The target is a DUF2187 domain-containing protein.

Target sequence: MKIGKIEIKEGDKIRFMIGIRIFIGTIKQITEYNDVIVEDLLGNIIAFKPRNAKFIQLLTEEEWNRILERYNQNKK

Starting minibinder sequence: SNAYSPEQLKELRSIAERLIKAAKAGDKKEAFKAYKELYLFFNKHPPDTAGEQPSPDLVAVIDVVADAQFEARKLTGKSDDELIKLVEKALNQ

The predicted pose of the binder on its target:
Amino acid sequence: MKIGKIEIKEGDKIRFMIGIRIFIGTIKQITEYNDVIVEDLLGNIIAFKPRNAKFIQLLTEEEWNRILERYNQNKK
Amino acid sequence: SNAYSPEQLKELRSIAERLIKAAKAGDKKEAFKAYKELYLFFNKHPPDTAGEQPSPDLVAVIDVVADAQFEARKLTGKSDDELIKLVEKALNQ
């Protein structure tokens, strides 16, 4: 699926914003109606349409690992 | 485009850093004030990257904002949704 110059697929790690809310997770499914289904770091399922999201960032493996480290440290 | 000018990035980072500092000090009044400033900033300046990867400078500032929001949740025990509702209530008075 293309969002301008960004191409997304199942398995991609992404960060995006809706309003002030920041969401981070793994794309689990992209539906035929262009709903993007994401599982966040807590296991919650979030559905969004790309036109409603801002600041869509494809995360590299390095970026994802840094986010996981910060998340795990903050749980302590 | 890349959403924000250098001046806007500096402002956004400053707000986020004030929130972190206040939350770590246990100062709920100052933390809520800074959270309200974040809300107003994003409401006035939605971060539209128009289907492009955000710049490294924007990514770095959003990292600080995410940390600030985490500290606000930790300080108050409230979700982002609850904090947003409190801000909206305060702004409608």

All structures here are computed, and every effect on binding is a prediction drawn from those modelled complexes, not a measurement.

## Mutant 1: Y35->W + F42->Y + L58->F

In the binder's helix 2, Y35 packs against target I20, and F42 against target M17 and I20. Binder L58, in helix 3, rests on target F55. The mutant is a far poorer predicted binder than the starting design, which remains the running best. All three larger side chains keep the same partners, so the contacts do not explain the drop. Crowding is possible, but no single replacement can be blamed.

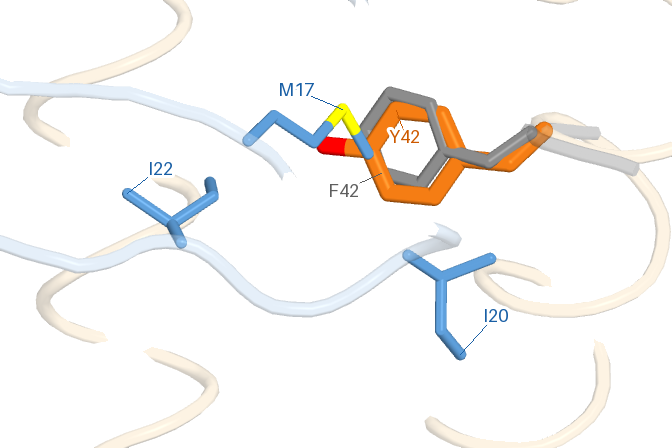
F42->Y beside target M17, I20 and I22, with the old side chain gray, the new one orange and target residues blue. Here and below, any dashes link polar atoms that lie close in one sampled model; the text follows the consensus of the predictions, so the two can differ.

## Mutant 2: Y35->L + D81->Q + I84->V

Binder Y35 contacts target I20. In helix 4, D81 forms a salt bridge with target R21, and I84 lies against both I20 and R21. This combination underperforms badly in silico. L35 has no steady contact, Q81 only grazes R21, and V84 reaches just I20. Shorter side chains and a lost charge probably loosen the hold on this part of the target.

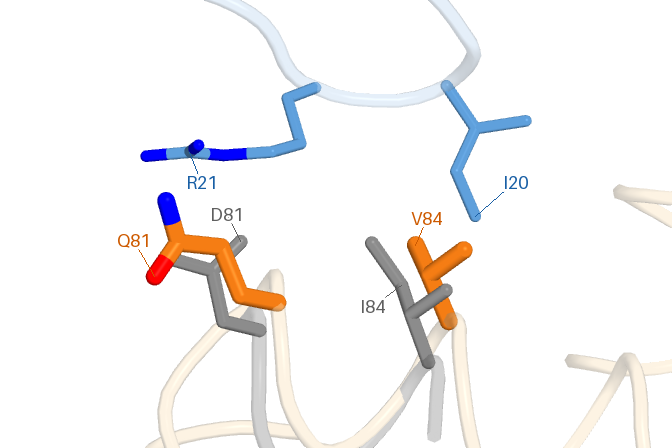
I84->V and D81->Q with target I20 and R21.

## Mutant 3: G51->A + I62->L + F70->Q

Binder G51, in the loop before helix 3, makes backbone hydrogen bonds with target K5 and I6. In helix 3, I62 packs against target F55, and F70 against target N74. The replacements are predicted to weaken binding greatly. A51 keeps the bond to K5 but not to I6, L62 stays on F55, and Q70 adds a hydrogen bond to N74. Reduced loop flexibility or the missing aromatic ring could be responsible.

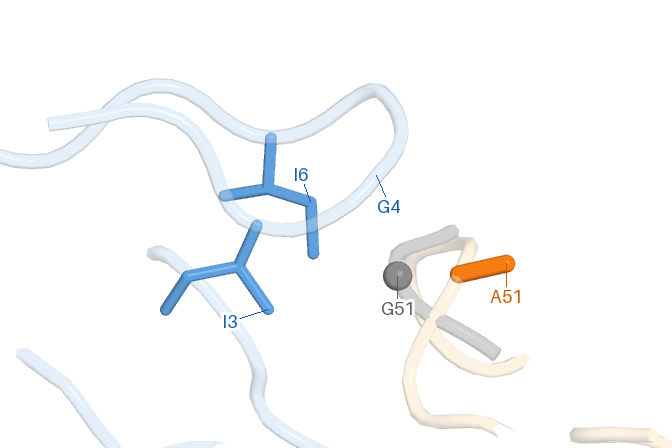
G51->A near target I3, G4 and I6.

## Mutant 4: F70->Y

Binder F70, which lies against target N74, gains a hydroxyl. The result is a poorer predicted binder. Y70 still packs there and also hydrogen-bonds to N74, so the contacts alone do not account for the loss. One possibility is that the bond fails to repay the cost of taking the hydroxyl out of water.

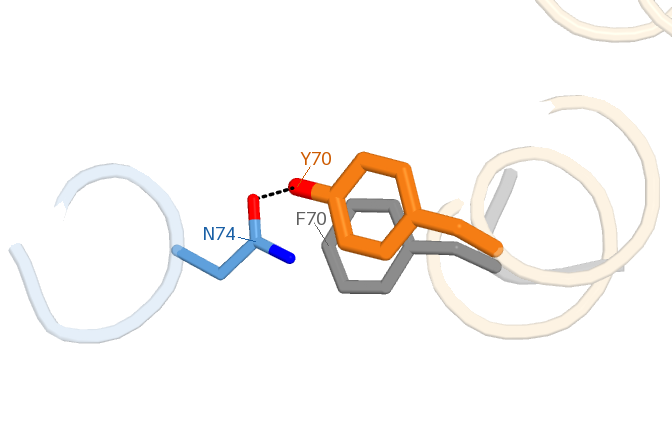
F70->Y next to target N74.

## Mutant 5: P54->A + Q69->Y + E71->L

Binder loop residue P54 packs against target F55 and Q57. In helix 3, Q69 hydrogen-bonds to the backbone of target I20, while E71 has no steady target contact. The mutant outperforms the starting design in silico and becomes the running best, carrying all three replacements forward.

Y69 keeps the backbone bond and adds packing against target I20 and I22. A ring that covers these isoleucines while still donating a hydrogen bond is a plausible source of the gain, though it is not tested alone. L71 makes no steady contact, A54 touches only F55, and binder G51 loses its bond to target I6.

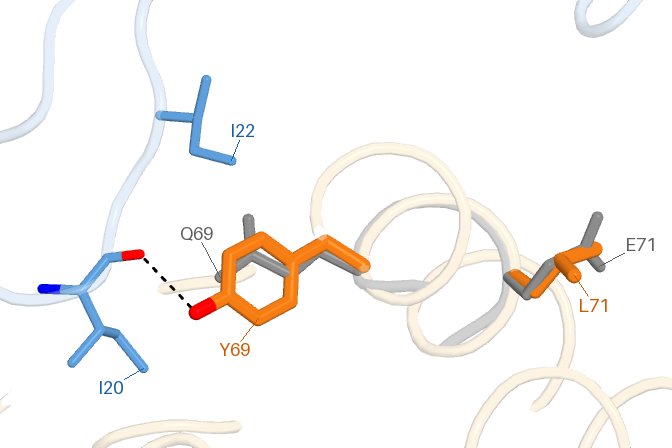
Q69->Y and E71->L with target I20 and I22.

## Mutant 6: A90->E

Binder A90 sits in helix 4 without steady target contact. Glutamate here is predicted to weaken binding. E90 makes no steady contact either. Elsewhere, binder D48 stops packing against target K54, while binder F70 and K74 gain contacts with target Y71 and N74, respectively. These shifts give no clear explanation, and the effect is presumably indirect.

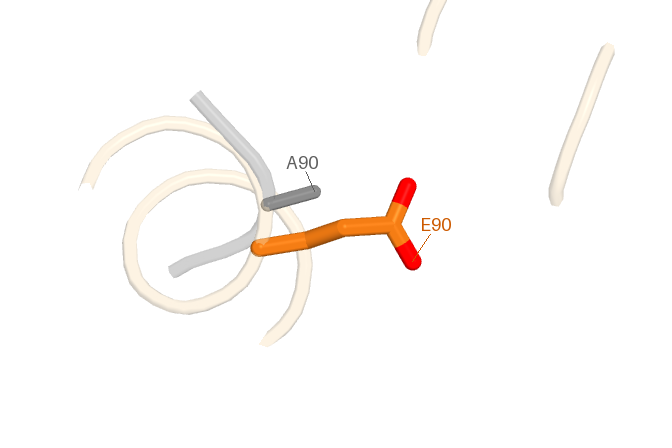
A90->E, with no target residue close enough to be drawn.

## Mutant 7: Y35->V + P47->Y + F70->Y

Binder Y35 touches target I20, and F70 touches target N74. Loop residue P47 packs against target M17, K54 and F55 and makes a backbone hydrogen bond with F55. In silico, the mutant underperforms the running best by a wide margin.

V35 falls short of I20, Y47 loses M17 and the backbone bond, and Y70 lies against target Y71 and N74. The salt bridge from binder E52 to target K5 also disappears. Proline may hold the loop in a shape that fits, although F70->Y is already unfavorable alone.

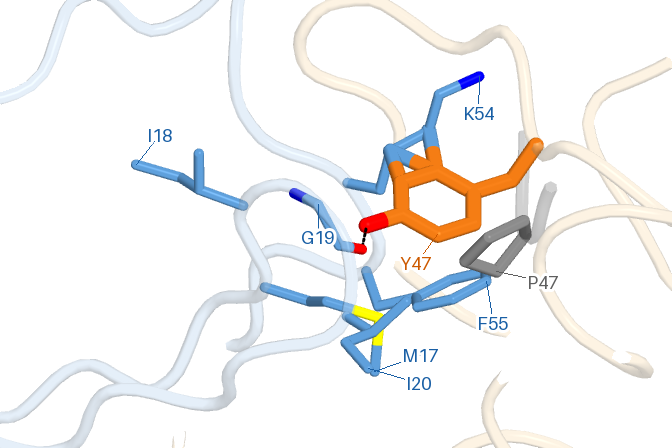
P47->Y, with the old binder laid onto the new pose, near target M17, I18, G19, I20, K54 and F55.

## Mutant 8: Y35->W + I62->Y + D63->W

Binder Y35 packs against target I20. In helix 3, I62 rests on target F55, and D63 forms a salt bridge with target R15. Predicted binding is much weaker. The complex has no reliable modelled arrangement, so new contacts cannot be assigned. Adjacent bulky rings may not fit along helix 3, and tryptophan cannot replace the charge of D63.

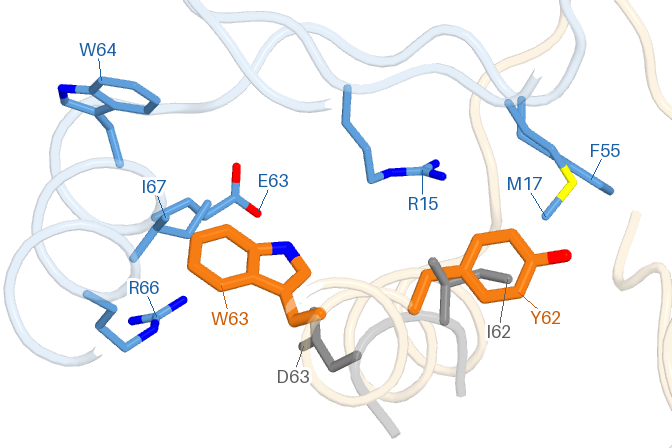
D63->W and I62->Y among target residues including R15, M17, F55 and R66.

## Mutant 9: Y39->F

Binder Y39, in helix 2, packs against target I20, and this replacement removes its hydroxyl. Predicted binding is essentially unchanged, and the running best keeps tyrosine. F39 makes the same contact, suggesting that the ring does the work against this nonpolar side chain.

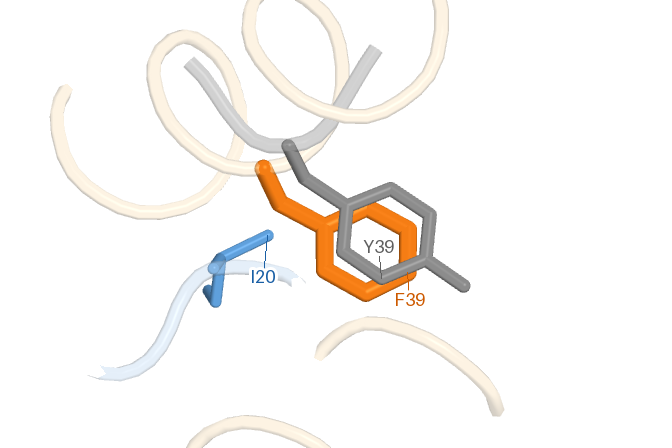
Y39->F beside target I20.

## Mutant 10: P47->E + D48->K + G51->I

All three positions lie in the binder's loop. P47 packs against target M17, K54 and F55 and bonds to the F55 backbone. D48 packs against target K54 and forms a salt bridge with it, and G51 bonds to the backbone of target K5. The mutant is a poorer predicted binder.

E47 only brushes target K54, K48 hardly reaches target R51, and I51 trades the backbone bond for packing against target I3. Binder E52 also loses its salt bridge. The loop seems to lose its fit, and lysine at 48 is probably a poor match for these basic neighbors.

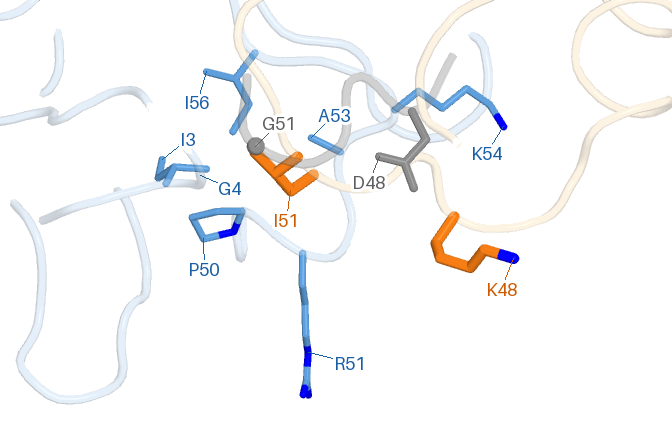
G51->I and D48->K near target I3, G4, P50, R51, A53, K54 and I56.

## Mutant 11: E52->A + L58->A + Y69->A

Binder E52 packs against target K5 and forms a salt bridge with it. L58 rests on target F55, and Y69 covers target I20 and I22 while bonding to the I20 backbone. The alanines are predicted to weaken binding severely. No dependable binding arrangement emerges. Stripping side chains from separate patches likely removes too much support, though their individual shares are unknown.

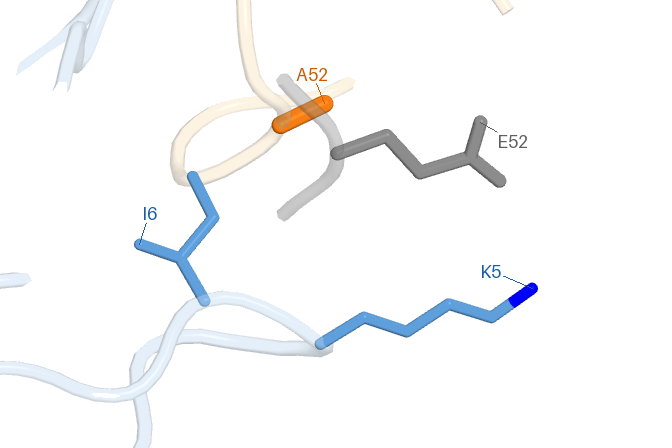
E52->A, with the variant laid onto the earlier design's pose, near target K5 and I6.

## Mutant 12: A54->P

Binder A54 packs against target F55, and this replacement restores the starting proline. The mutant is a better predicted binder and becomes the running best, retaining Y69 and L71.

P54 again reaches both target F55 and Q57, and its ring may also stiffen the loop. Elsewhere, binder D63 gains a salt bridge to target R66, F70 packs against target Y71, and K74 bonds to the backbone of target K76. Mutant 5 therefore appears to have improved despite its alanine.

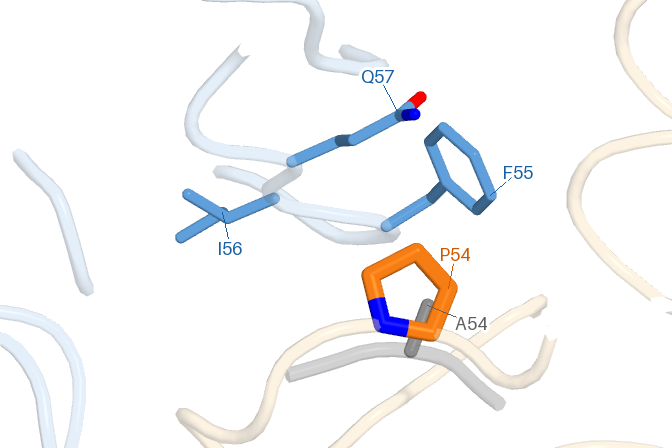
A54->P with target F55, I56 and Q57.

## Mutant 13: G51->Q + A66->I + F70->T

Binder G51 bonds to the backbone of target K5. In helix 3, A66 lightly touches target R15 and I22, and F70 packs against target Y71, N74 and K75. The mutant underperforms heavily in silico.

Q51 keeps its backbone bond and adds contacts with target I3 and A53, and I66 packs against R15 and I22. However, T70 reaches only N74, binder P47 loses target M17 and its bond to F55, and D48 stops packing against target K54. A shifted loop and a smaller residue at 70 probably outweigh the additions.

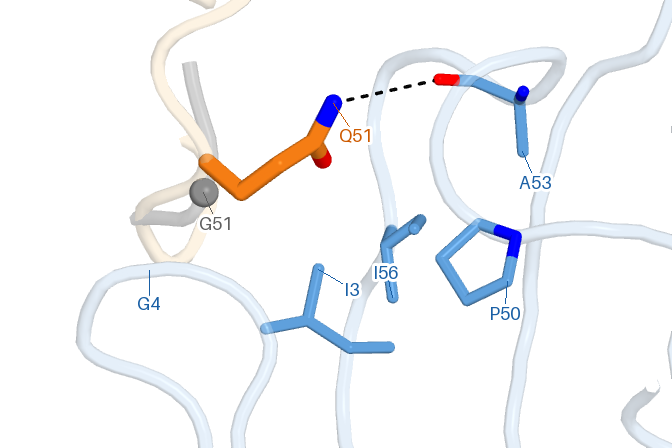
G51->Q near target I3, G4, P50, A53 and I56.

## Mutant 14: D48->E + P54->H + I84->L

Binder D48 packs against target K54, P54 against target F55 and Q57, and I84 against target I20 and R21. Together the replacements make a much poorer predicted binder. L84 keeps its partners, but E48 scarcely meets K54, and H54 loses Q57, as alanine did. Binder P47 again loses target M17 and its backbone bond, which points to a disturbed loop.

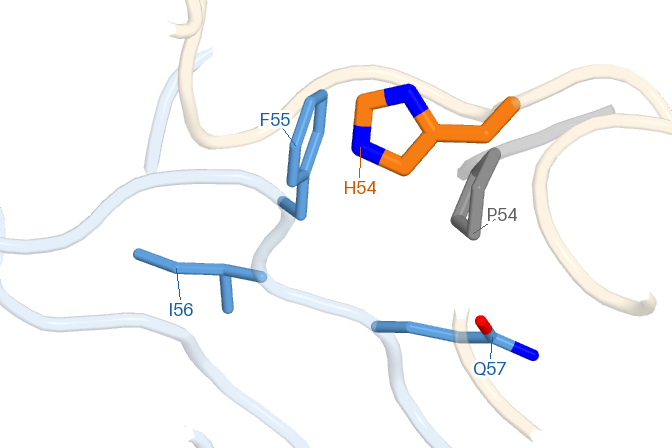
P54->H with target F55, I56 and Q57.

## Mutant 15: G51->W + Y69->F + F70->M

Binder G51 bonds to the backbone of target K5. Y69 packs against target I20 and I22 and bonds to the I20 backbone, while F70 contacts target Y71, N74 and K75. A large weakening of binding is predicted.

W51 keeps its bond and adds packing against target I3, P50 and R51, but binder P47 and D48 lose contacts as in mutant 13. F69 packs without the hydroxyl needed for the hydrogen bond, and M70 reaches only N74. Any of these losses could contribute.

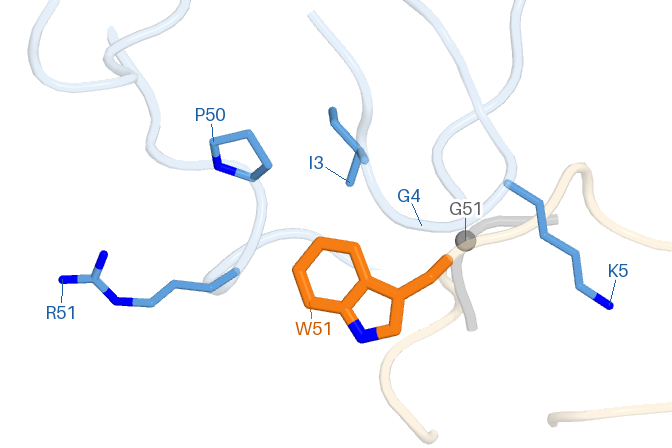
G51->W among target I3, G4, K5, P50 and R51.

## Mutant 16: D81->E

Binder D81 is only in marginal contact with target R21 in the running best. The mutant performs about equally in silico and is not carried forward. E81 has no steady target contact. The salt bridge seen in the starting design has already faded, so there is probably little to lose.

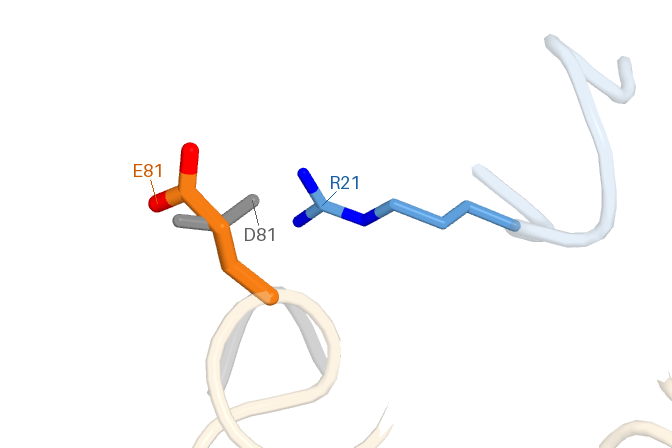
D81->E near target R21.

## Mutant 17: Y35->F

Binder Y35, packed against target I20, loses its hydroxyl. This makes no appreciable difference to predicted binding, and tyrosine stays. F35 preserves the contact that leucine and valine lost, so the reach of the ring seems to matter more than the hydroxyl. Tryptophan appears only in combinations that fare much worse and cannot be judged separately.

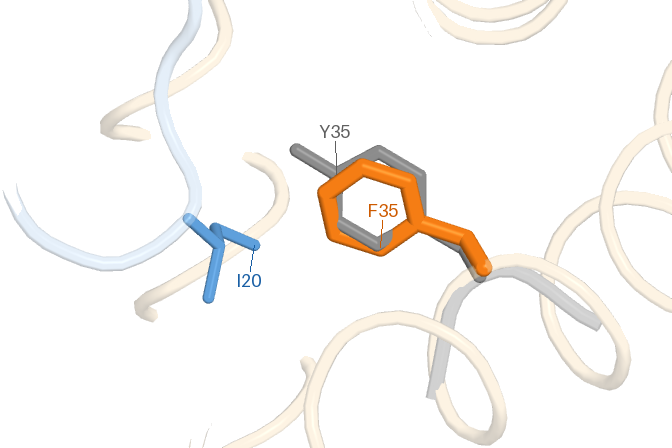
Y35->F beside target I20.

## Mutant 18: E52->D

Binder E52 packs against target K5 and forms a salt bridge with it. Aspartate keeps the charge but is one carbon shorter. The replacement is predicted to weaken binding sharply.

D52 still touches K5 but forms no salt bridge. Along the binder's loop, P47 loses its bond to target F55, D48 its packing against target K54, and Q53 its packing against target L58. Glutamate's length probably lets the charges pair while the rest of the loop stays seated.

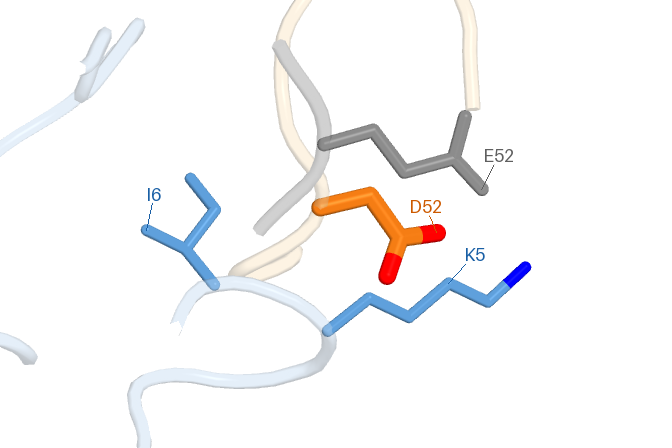
E52->D with target K5 and I6.

## The final design

Mutant 12 is the best overall, differing from the start by Q69->Y + E71->L. It is a much better predicted binder than the starting design, and its interface is modelled with confidence.

Final sequence: SNAYSPEQLKELRSIAERLIKAAKAGDKKEAFKAYKELYLFFNKHPPDTAGEQPSPDLVAVIDVVADAYFLARKLTGKSDDELIKLVEKALNQ

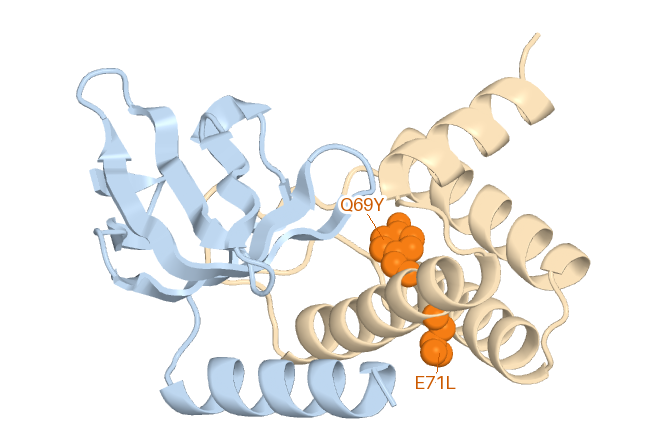
The final complex, with the target pale blue, the binder pale orange and side chains that differ from the start as orange spheres.

The predictions favor nonpolar cover for target M17, I20 and I22, supplied by binder Y35, Y39, F42, V65, Y69 and I84. Phenylalanine serves about as well as tyrosine at 35 or 39, whereas smaller aliphatic residues at 35 lose contact. Tyrosine at 69 offers both packing and a backbone hydrogen bond, although its contribution is never separated from that of L71.

Around target F55, the favored designs use binder P47, P54, L58 and I62, with direct evidence for proline over alanine at 54. In the loop, glutamate is strongly preferred to aspartate at 52, opposite target K5. Every mutant replacing P47, D48 or G51 fares worse in silico, though always alongside other changes.

In helix 3, acidic D63 and D67 complement target R15, R66 and R70, and phenylalanine at binder position 70 is favored against target Y71, N74 and K75. The predictions argue against tyrosine at 70, glutamate at 90, bulky rings at 62 and 63 together, and new contacts that come at the expense of the loop's fit.